The target is the 24 kDa subunit of NADH dehydrogenase (ubiquinone) from Spirochaetales, or possibly one domain of it. Its binding site combines strands, a helical face and neighbouring loops.

Target sequence: MTIEACMGSSCHAKGAGRILELLKKAIKENGLENKVTLAGTLCLGRCGEPGANLKIGDEVITGITEANFAEFFDTRVKKVVG

The binder is an antibody Fv with a heavy chain (HC) and a light chain (LC).

Starting sequences: VH: EVQLQESGPSLVKPSQTLSLTCSVTGDSITNGYWSWIRKFPGNKLEYMGYIASDGRTQYHPSLKSRISITRDTSKNQHYLQLSSVTTEDTATYYCANDFRGYWGEGTLVTVSA VL: DIVLTQSPATLSVTPGDSVSLSCRASQSVVFFLHWYQQKSHESPRLLIKYADDLASGIPSRFSGSGSGTDFTLSINSVETEDFGMYFCQQLFDSSFTFGGGTKLEIK

A model of the two together, with the target as the first chain:
Amino acid sequence: MTIEACMGSSCHAKGAGRILELLKKAIKENGLENKVTLAGTLCLGRCGEPGANLKIGDEVITGITEANFAEFFDTRVKKVVG
Amino acid sequence: EVQLQESGPSLVKPSQTLSLTCSVTGDSITNGYWSWIRKFPGNKLEYMGYIASDGRTQYHPSLKSRISITRDTSKNQHYLQLSSVTTEDTATYYCANDFRGYWGEGTLVTVSA
Amino acid sequence: DIVLTQSPATLSVTPGDSVSLSCRASQSVVFFLHWYQQKSHESPRLLIKYADDLASGIPSRFSGSGSGTDFTLSINSVETEDFGMYFCQQLFDSSFTFGGGTKLEIK
């Protein structure tokens, strides 16, 4: 699984950096380093919402925040890569 | 196991287009990022660009006017084209999925009259 | 482009020494920084992912630290097979630039 993260300064200023740190930590804590690849990308065009905007496959997932991060990770990452 | 193998000419004349093929076995080129990196004399590495899982490409800004990275998913191959080469393009060329640590053996390409 | 400055350019050590190699970015790359080893006539070998994650199959004497602009690769008790070139690479922006490298050589 490859997760592309919007790394533009606009996304970073909206708190995306904190969500990306949570994502890195969650991947490591769940032993998924060999199943999940994080990659930087220029803006996905979705920086209007607070939080992180990610692309998994051909789906863009927007508005990932500290409040919804655990549900996002469980449903979109952990259960998918198993 | 994942294996990457570069193929193409070892000698190219100035002003011509350099064309290389990366053949991948053991993984699908629709998984992750597949990239071209080159190493100049003097041990300097330059990231040239990638093709992503969805076919999007990104190129180093200094190469953007003369680089093309493409793929054929049915052959599980990706390709580098670099136009208008000069002697400064002499390097060892690697294909890679560098995010996962997979690198080809590299192929030396010399640009000489 | 984000410029990565590696220091020192050359580091001469005796096997058994512990060493630290520096990589400094011209702007924050958060944790999007990889470390590679490249020995003579070999392809680069991924050592550290995302600043501090040891890559699969890499000995535990290698470690990475740092975030933002300042990153360190540490080798605890250098072994004879560790001599060669070390490169950092940022994966934060689309240029994905490499540092100029540090040569680790026998004293």

Numbering is sequential along each chain, and residues without an HC or LC label belong to the target. Each step is compared with the baseline, the best design so far. All structures and binding effects here come from computation rather than measurement.

Step 1 puts serine in place of LC Ala55, and predicted binding stays about the same. Neither side chain at this CDR-L2 position holds a steady contact with the target, so the added hydroxyl seems to have little to offer. The mutation is not kept.

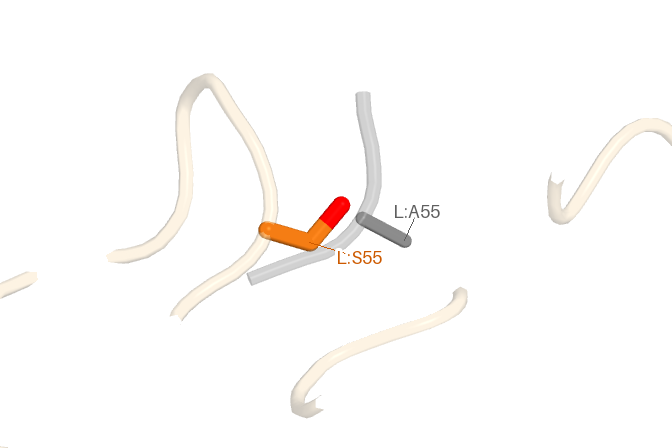
Serine in place of LC Ala55, with the old side chain gray and the new one orange; target residues, blue in these close-ups, are too distant to appear. Only one of the repeated predictions is pictured each time, with dashes for its possible hydrogen bonds; the description keeps to bonds found in a majority of the models.

With phenylalanine in place of LC Tyr50, the modelled interaction gets weaker. This CDR-L2 tyrosine lies against Lys24 and Leu38, hydrogen-bonding through its backbone to Lys24 and through its side chain to the backbone of Leu38. The variant has no reliable pose, but since it lacks only the hydroxyl, the bond to Leu38 probably matters.

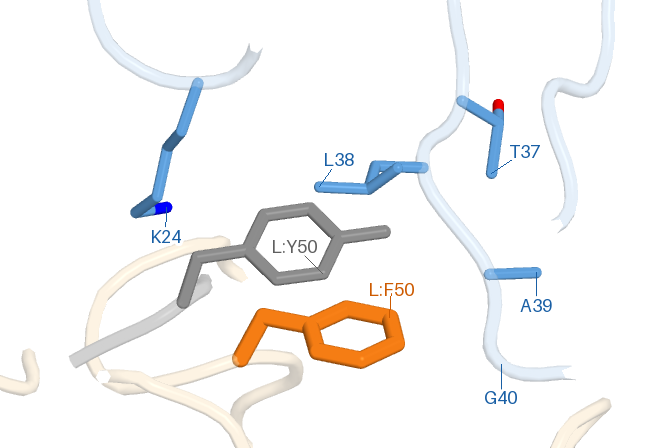
Phenylalanine in place of LC Tyr50, beside Lys24, Thr37 and Leu38.

Glutamate in place of LC Tyr50 is also predicted to diminish binding, again without a dependable pose. A carboxylate might suit nearby Lys24, but it cannot supply the ring or donate a hydrogen bond to a backbone carbonyl. Tyrosine stays.

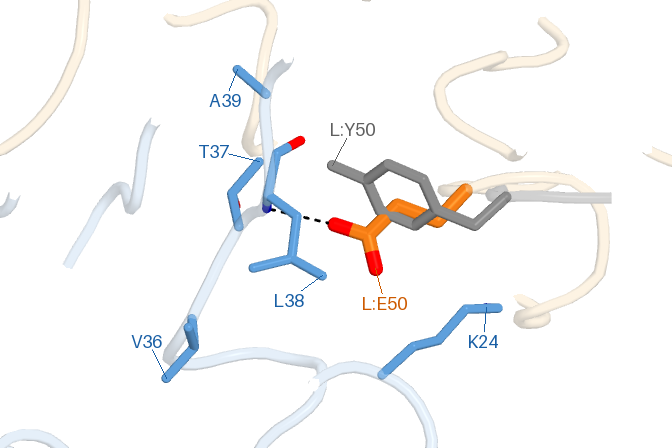
Glutamate in place of LC Tyr50, beside Lys24, Thr37 and Leu38.

Step 4, glutamate in place of HC Gly32, leaves predicted binding essentially unchanged. The CDR-H1 glycine only grazes Thr2, and the longer glutamate brushes Thr2 and Thr37 without taking hold. Glycine remains for now.

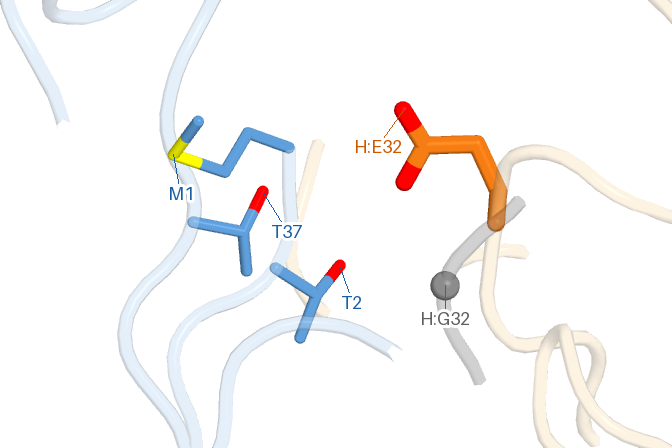
Glutamate in place of HC Gly32, near Met1, Thr2 and Thr37.

Step 5 combines histidine in place of HC Ser53, serine in place of HC Arg56 and arginine in place of LC Phe92, and is predicted to diminish binding. HC Ser53 has no steady partner, but HC Arg56 forms a salt bridge with Glu4, and LC Phe92 rests on Met7. Either loss could be responsible, and the uncertain pose cannot distinguish them.

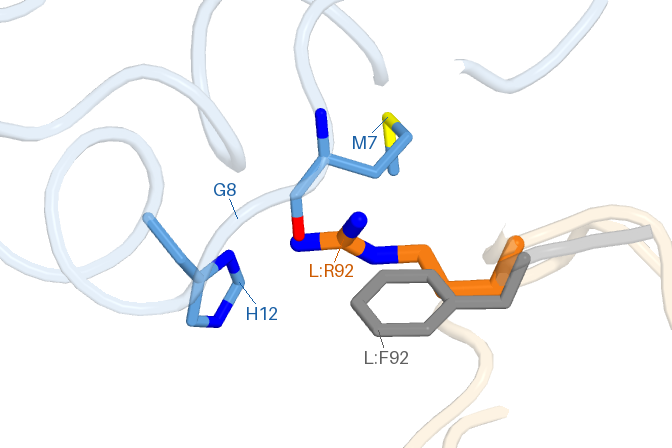
Arginine in place of LC Phe92, overlaid on the baseline pose near Met7, Gly8 and His12.

Aspartate in place of HC Gly32 is predicted to boost binding and becomes the baseline. The contacts do not explain why: glycine's light touch on Thr2 gives way to no steady contact at all. Since the longer glutamate makes no difference, negative charge alone is an unlikely cause.

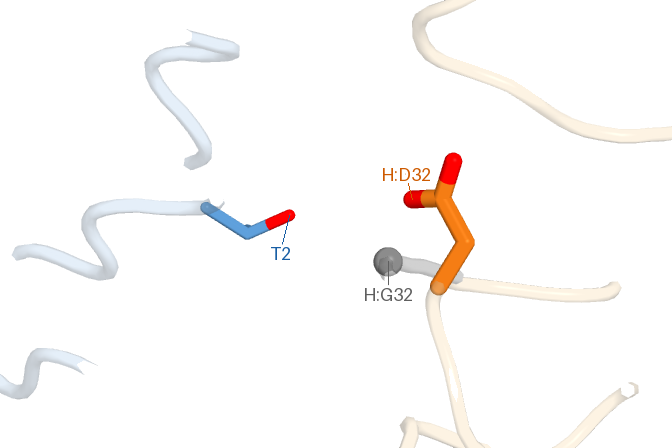
Aspartate in place of HC Gly32, near Thr2.

In step 7, leucine in place of HC Phe99 makes the modelled interaction weaker. The CDR-H3 ring covers Thr37 and Ala39. The smaller leucine may cover this strand less well in the present setting, though its pose is too uncertain to tell.

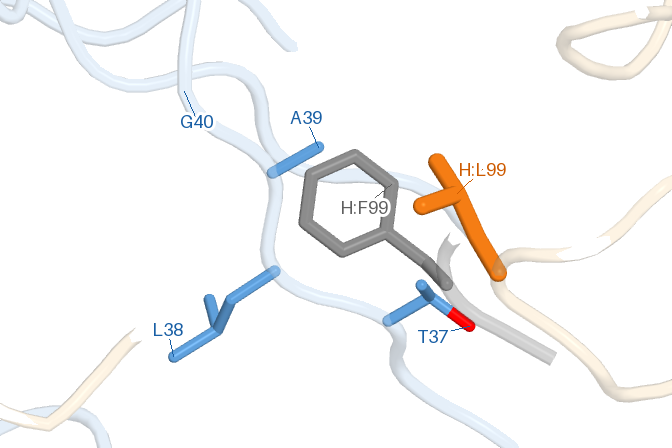
Leucine in place of HC Phe99, beside Thr37, Leu38 and Ala39.

Glutamate in place of LC Phe31 is predicted to diminish binding sharply. This CDR-L1 ring nestles among Leu20, Glu21, Lys24 and Leu38, where helix meets strand. No reliable pose emerges, but a charged group is plausibly a poor fit between leucines and beside another glutamate.

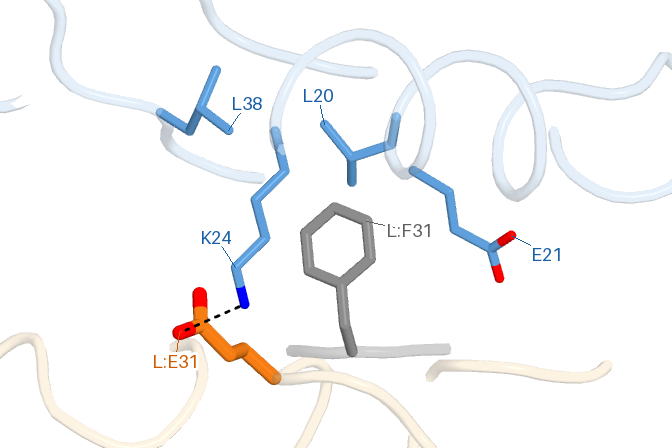
Glutamate in place of LC Phe31, among Leu20, Glu21, Lys24 and Leu38.

Step 9 brings methionine in place of HC Tyr33, proline in place of LC Asp52 and tyrosine in place of LC Phe92. The modelled interaction gets much weaker, with no trustworthy pose. In the baseline, HC Tyr33 hydrogen-bonds to Glu4 and lies against it and Ala39, LC Asp52 pairs with Lys24, and LC Phe92 touches Met7 and His12. Methionine and proline cannot reproduce those polar links, but no single mutation can be blamed.

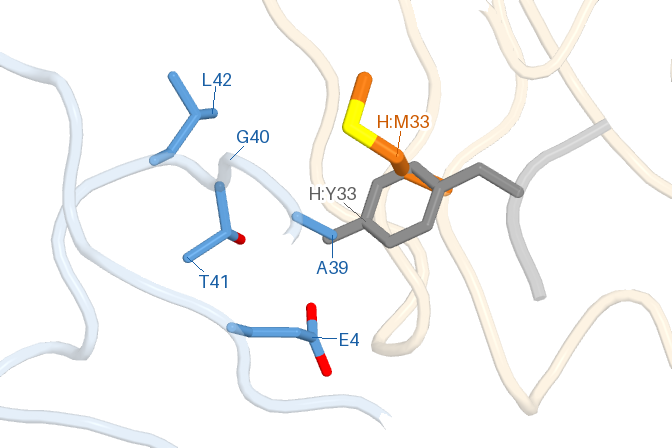
Methionine in place of HC Tyr33, near Glu4, Ala39 and Gly40.

With lysine in place of HC Ala52, the modelled interaction gets stronger. Alanine at this CDR-H2 position has no steady contact, whereas lysine reaches Glu4 and forms a salt bridge. HC Arg56 gives up its own bridge to Glu4 and HC Asp54 loses Lys55, while LC Lys49 gains a bridge to Glu33. The net benefit suggests that lysine is a better placed partner for Glu4, and it joins the baseline.

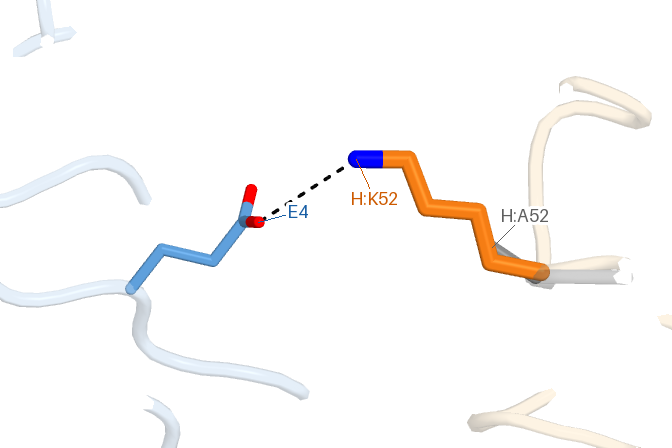
Lysine in place of HC Ala52, near Glu4, with the old binder overlaid on the new pose.

Step 11 puts histidine in place of LC Phe31, leucine in place of LC Tyr50 and tyrosine in place of LC Phe92, and is predicted to diminish binding greatly. The original rings cover the patch around Leu20, Lys24 and Leu38, with LC Phe92 on Met7 and Leu42. The variant cannot be placed reliably, but a more polar ring among the leucines and the missing LC Tyr50 hydroxyl are both plausible costs.

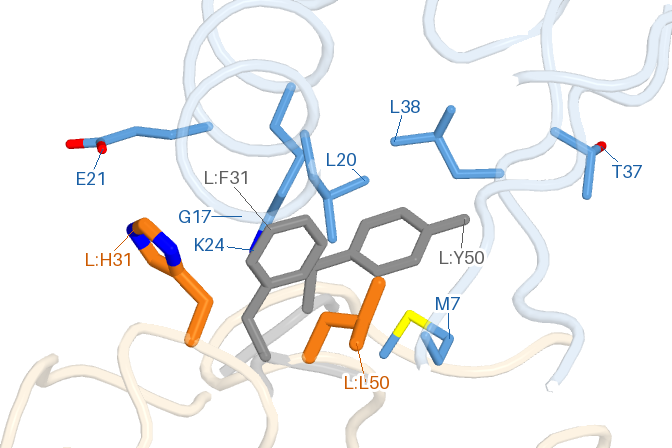
Histidine in place of LC Phe31 and leucine in place of LC Tyr50, near Leu20, Lys24 and Leu38.

Asparagine in place of HC Tyr33, tyrosine in place of HC Arg100 and serine in place of LC Asp53 together make the modelled interaction far weaker. The pose is uncertain, but the stakes are visible in the baseline. HC Tyr33 bonds to Glu4 and covers Ala39, HC Arg100 leans on Asn34 and bonds to its backbone, and LC Asp53 bridges to Lys28.

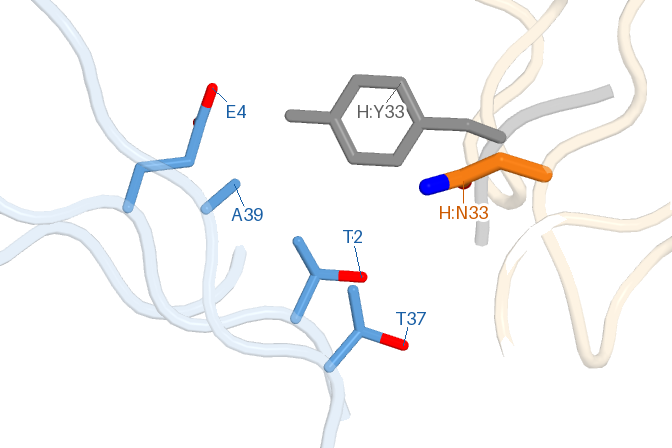
Asparagine in place of HC Tyr33, overlaid on the baseline pose near Glu4, Thr37 and Ala39.

Step 13 revisits glutamate in place of LC Phe31 on the newer baseline, and it is predicted to diminish binding. This time the glutamate can be placed: it touches Leu20 and forms a salt bridge with Lys24, but loses the ring's packing against Glu21, Lys24 and Leu38. Elsewhere, HC Asp32 shifts from Thr37, which it bonds to in this baseline, toward Met1 and Thr2. A new salt bridge apparently does not repay the lost nonpolar contact.

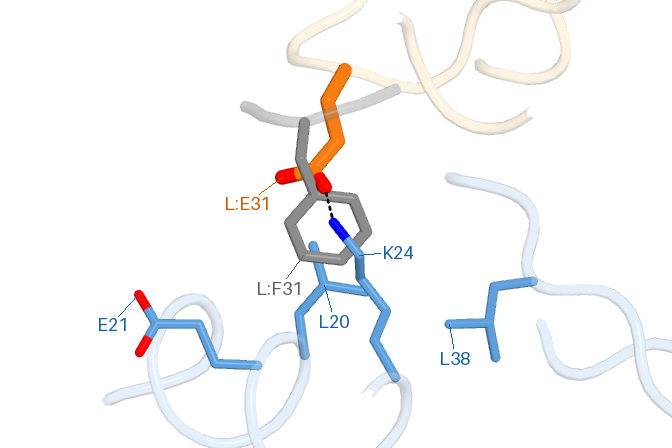
Glutamate in place of LC Phe31 on the newer baseline, among Leu20, Glu21, Lys24 and Leu38.

The modelled interaction gets weaker with glutamine in place of HC Phe99, methionine in place of LC Asp53 and asparagine in place of LC Phe92. Glutamine keeps Thr37 but loses Ala39, and asparagine keeps Met7 but loses Leu42. Methionine lies along Lys24, Lys28 and Glu33, removing a like-charge approach to Glu33 but also the salt bridge to Lys28. Taken together, the losses seem to outweigh the gains.

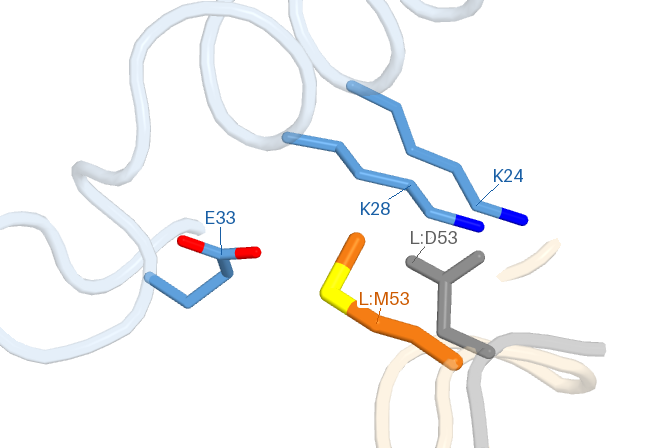
Methionine in place of LC Asp53, beside Lys24, Lys28 and Glu33.

Proline in place of HC Arg100 is predicted to diminish binding severely. The CDR-H3 arginine's packing and hydrogen bond at Asn34 vanish, and proline finds no steady partner. HC Asp32 also lets go of Thr37, and HC Tyr33 of Ala39, so the rigid proline may disturb the surrounding fit as well.

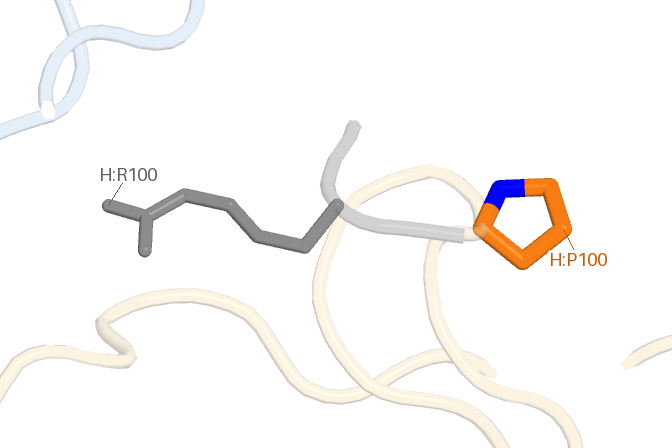
Proline in place of HC Arg100, with the old binder overlaid on the new pose and no target residue near enough to draw.

Step 16 introduces asparagine in place of HC Asp32, leucine in place of HC Tyr33 and threonine in place of HC Arg100. The modelled interaction gets much weaker and no dependable pose remains. The original side chains hydrogen-bond to Thr37, Glu4 and the Asn34 backbone, respectively. Leucine has no hydroxyl and threonine lacks arginine's reach, though their separate effects are unknown.

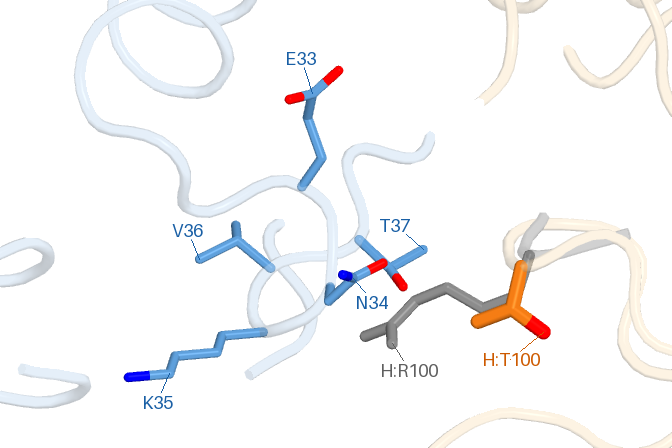
Threonine in place of HC Arg100, overlaid on the baseline pose near Glu33, Asn34 and Thr37.

Threonine in place of HC Asp98, leucine in place of HC Phe99 and leucine in place of LC Val30 are together predicted to boost binding, and all are kept. Neither residue at HC position 98 has a steady contact. HC Leu99 retains Thr37 but loses Ala39, while the longer LC Leu30 adds His12 to valine's contact with Met7. Elsewhere, HC Asp32 gains a hydrogen bond to Thr2, HC Asp54 regains Lys55, and LC Lys49 loses its bridge to Glu33. No one mutation earns the credit. HC Leu99 alone lowers predicted binding in step 7, so its companions or the newer baseline may compensate for it or change its effect.

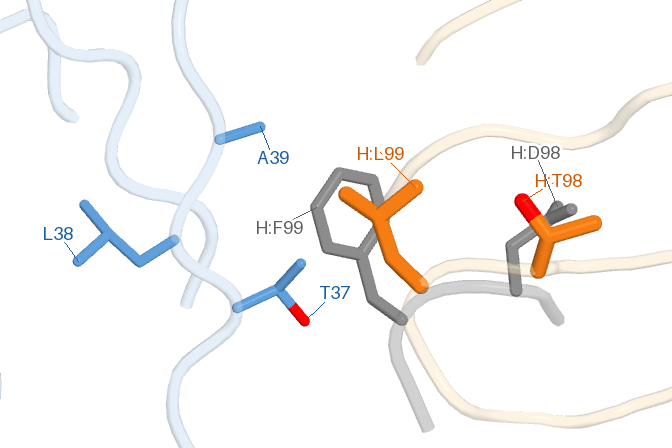
Leucine in place of HC Phe99 and threonine in place of HC Asp98, near Thr37, Leu38 and Ala39.

This design is the best overall, carrying HC Asp32, Lys52, Thr98 and Leu99 along with LC Leu30. Its predicted binding is far stronger than the starting design's, though confidence in the modelled interface is only moderate.

Final sequences: VH: EVQLQESGPSLVKPSQTLSLTCSVTGDSITNDYWSWIRKFPGNKLEYMGYIKSDGRTQYHPSLKSRISITRDTSKNQHYLQLSSVTTEDTATYYCANTLRGYWGEGTLVTVSA VL: DIVLTQSPATLSVTPGDSVSLSCRASQSVLFFLHWYQQKSHESPRLLIKYADDLASGIPSRFSGSGSGTDFTLSINSVETEDFGMYFCQQLFDSSFTFGGGTKLEIK

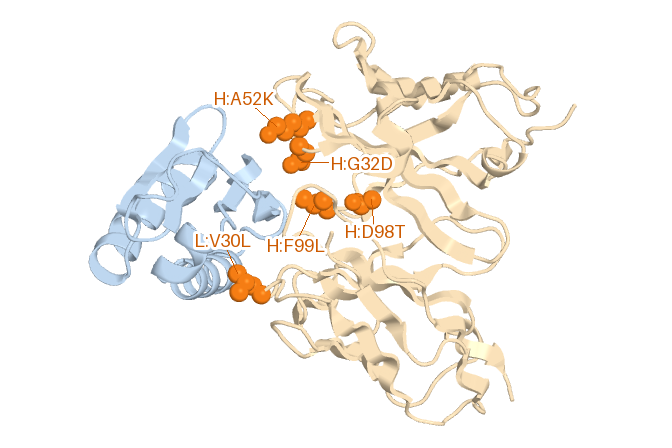
The whole final complex, with the target pale blue, the binder pale orange and side chains that differ from the start as orange spheres.

Against this target, the predictions favor aromatic cover of the patch around Leu20, Lys24 and Leu38, with phenylalanine at LC position 31 and tyrosine, hydroxyl included, at LC position 50. Around it, the best model places nonpolar LC Leu30, Phe32 and Phe92 on Met7, HC Leu99 on Thr37, and LC Asp52 and Asp53 opposite Lys24 and Lys28, although these individual contributions are less certain.

On the heavy chain, the predictions favor a short aspartate at position 32 near Thr2 and Thr37, lysine at 52 to pair with Glu4, and arginine at 100 to reach the Asn34 backbone. HC Tyr33, also bonded to Glu4, appears worth keeping, though it is only ever changed alongside other residues. They disfavor proline at HC position 100, phenylalanine or glutamate at LC position 50, and trading the LC Phe31 ring for an acidic side chain, even one that gains a salt bridge.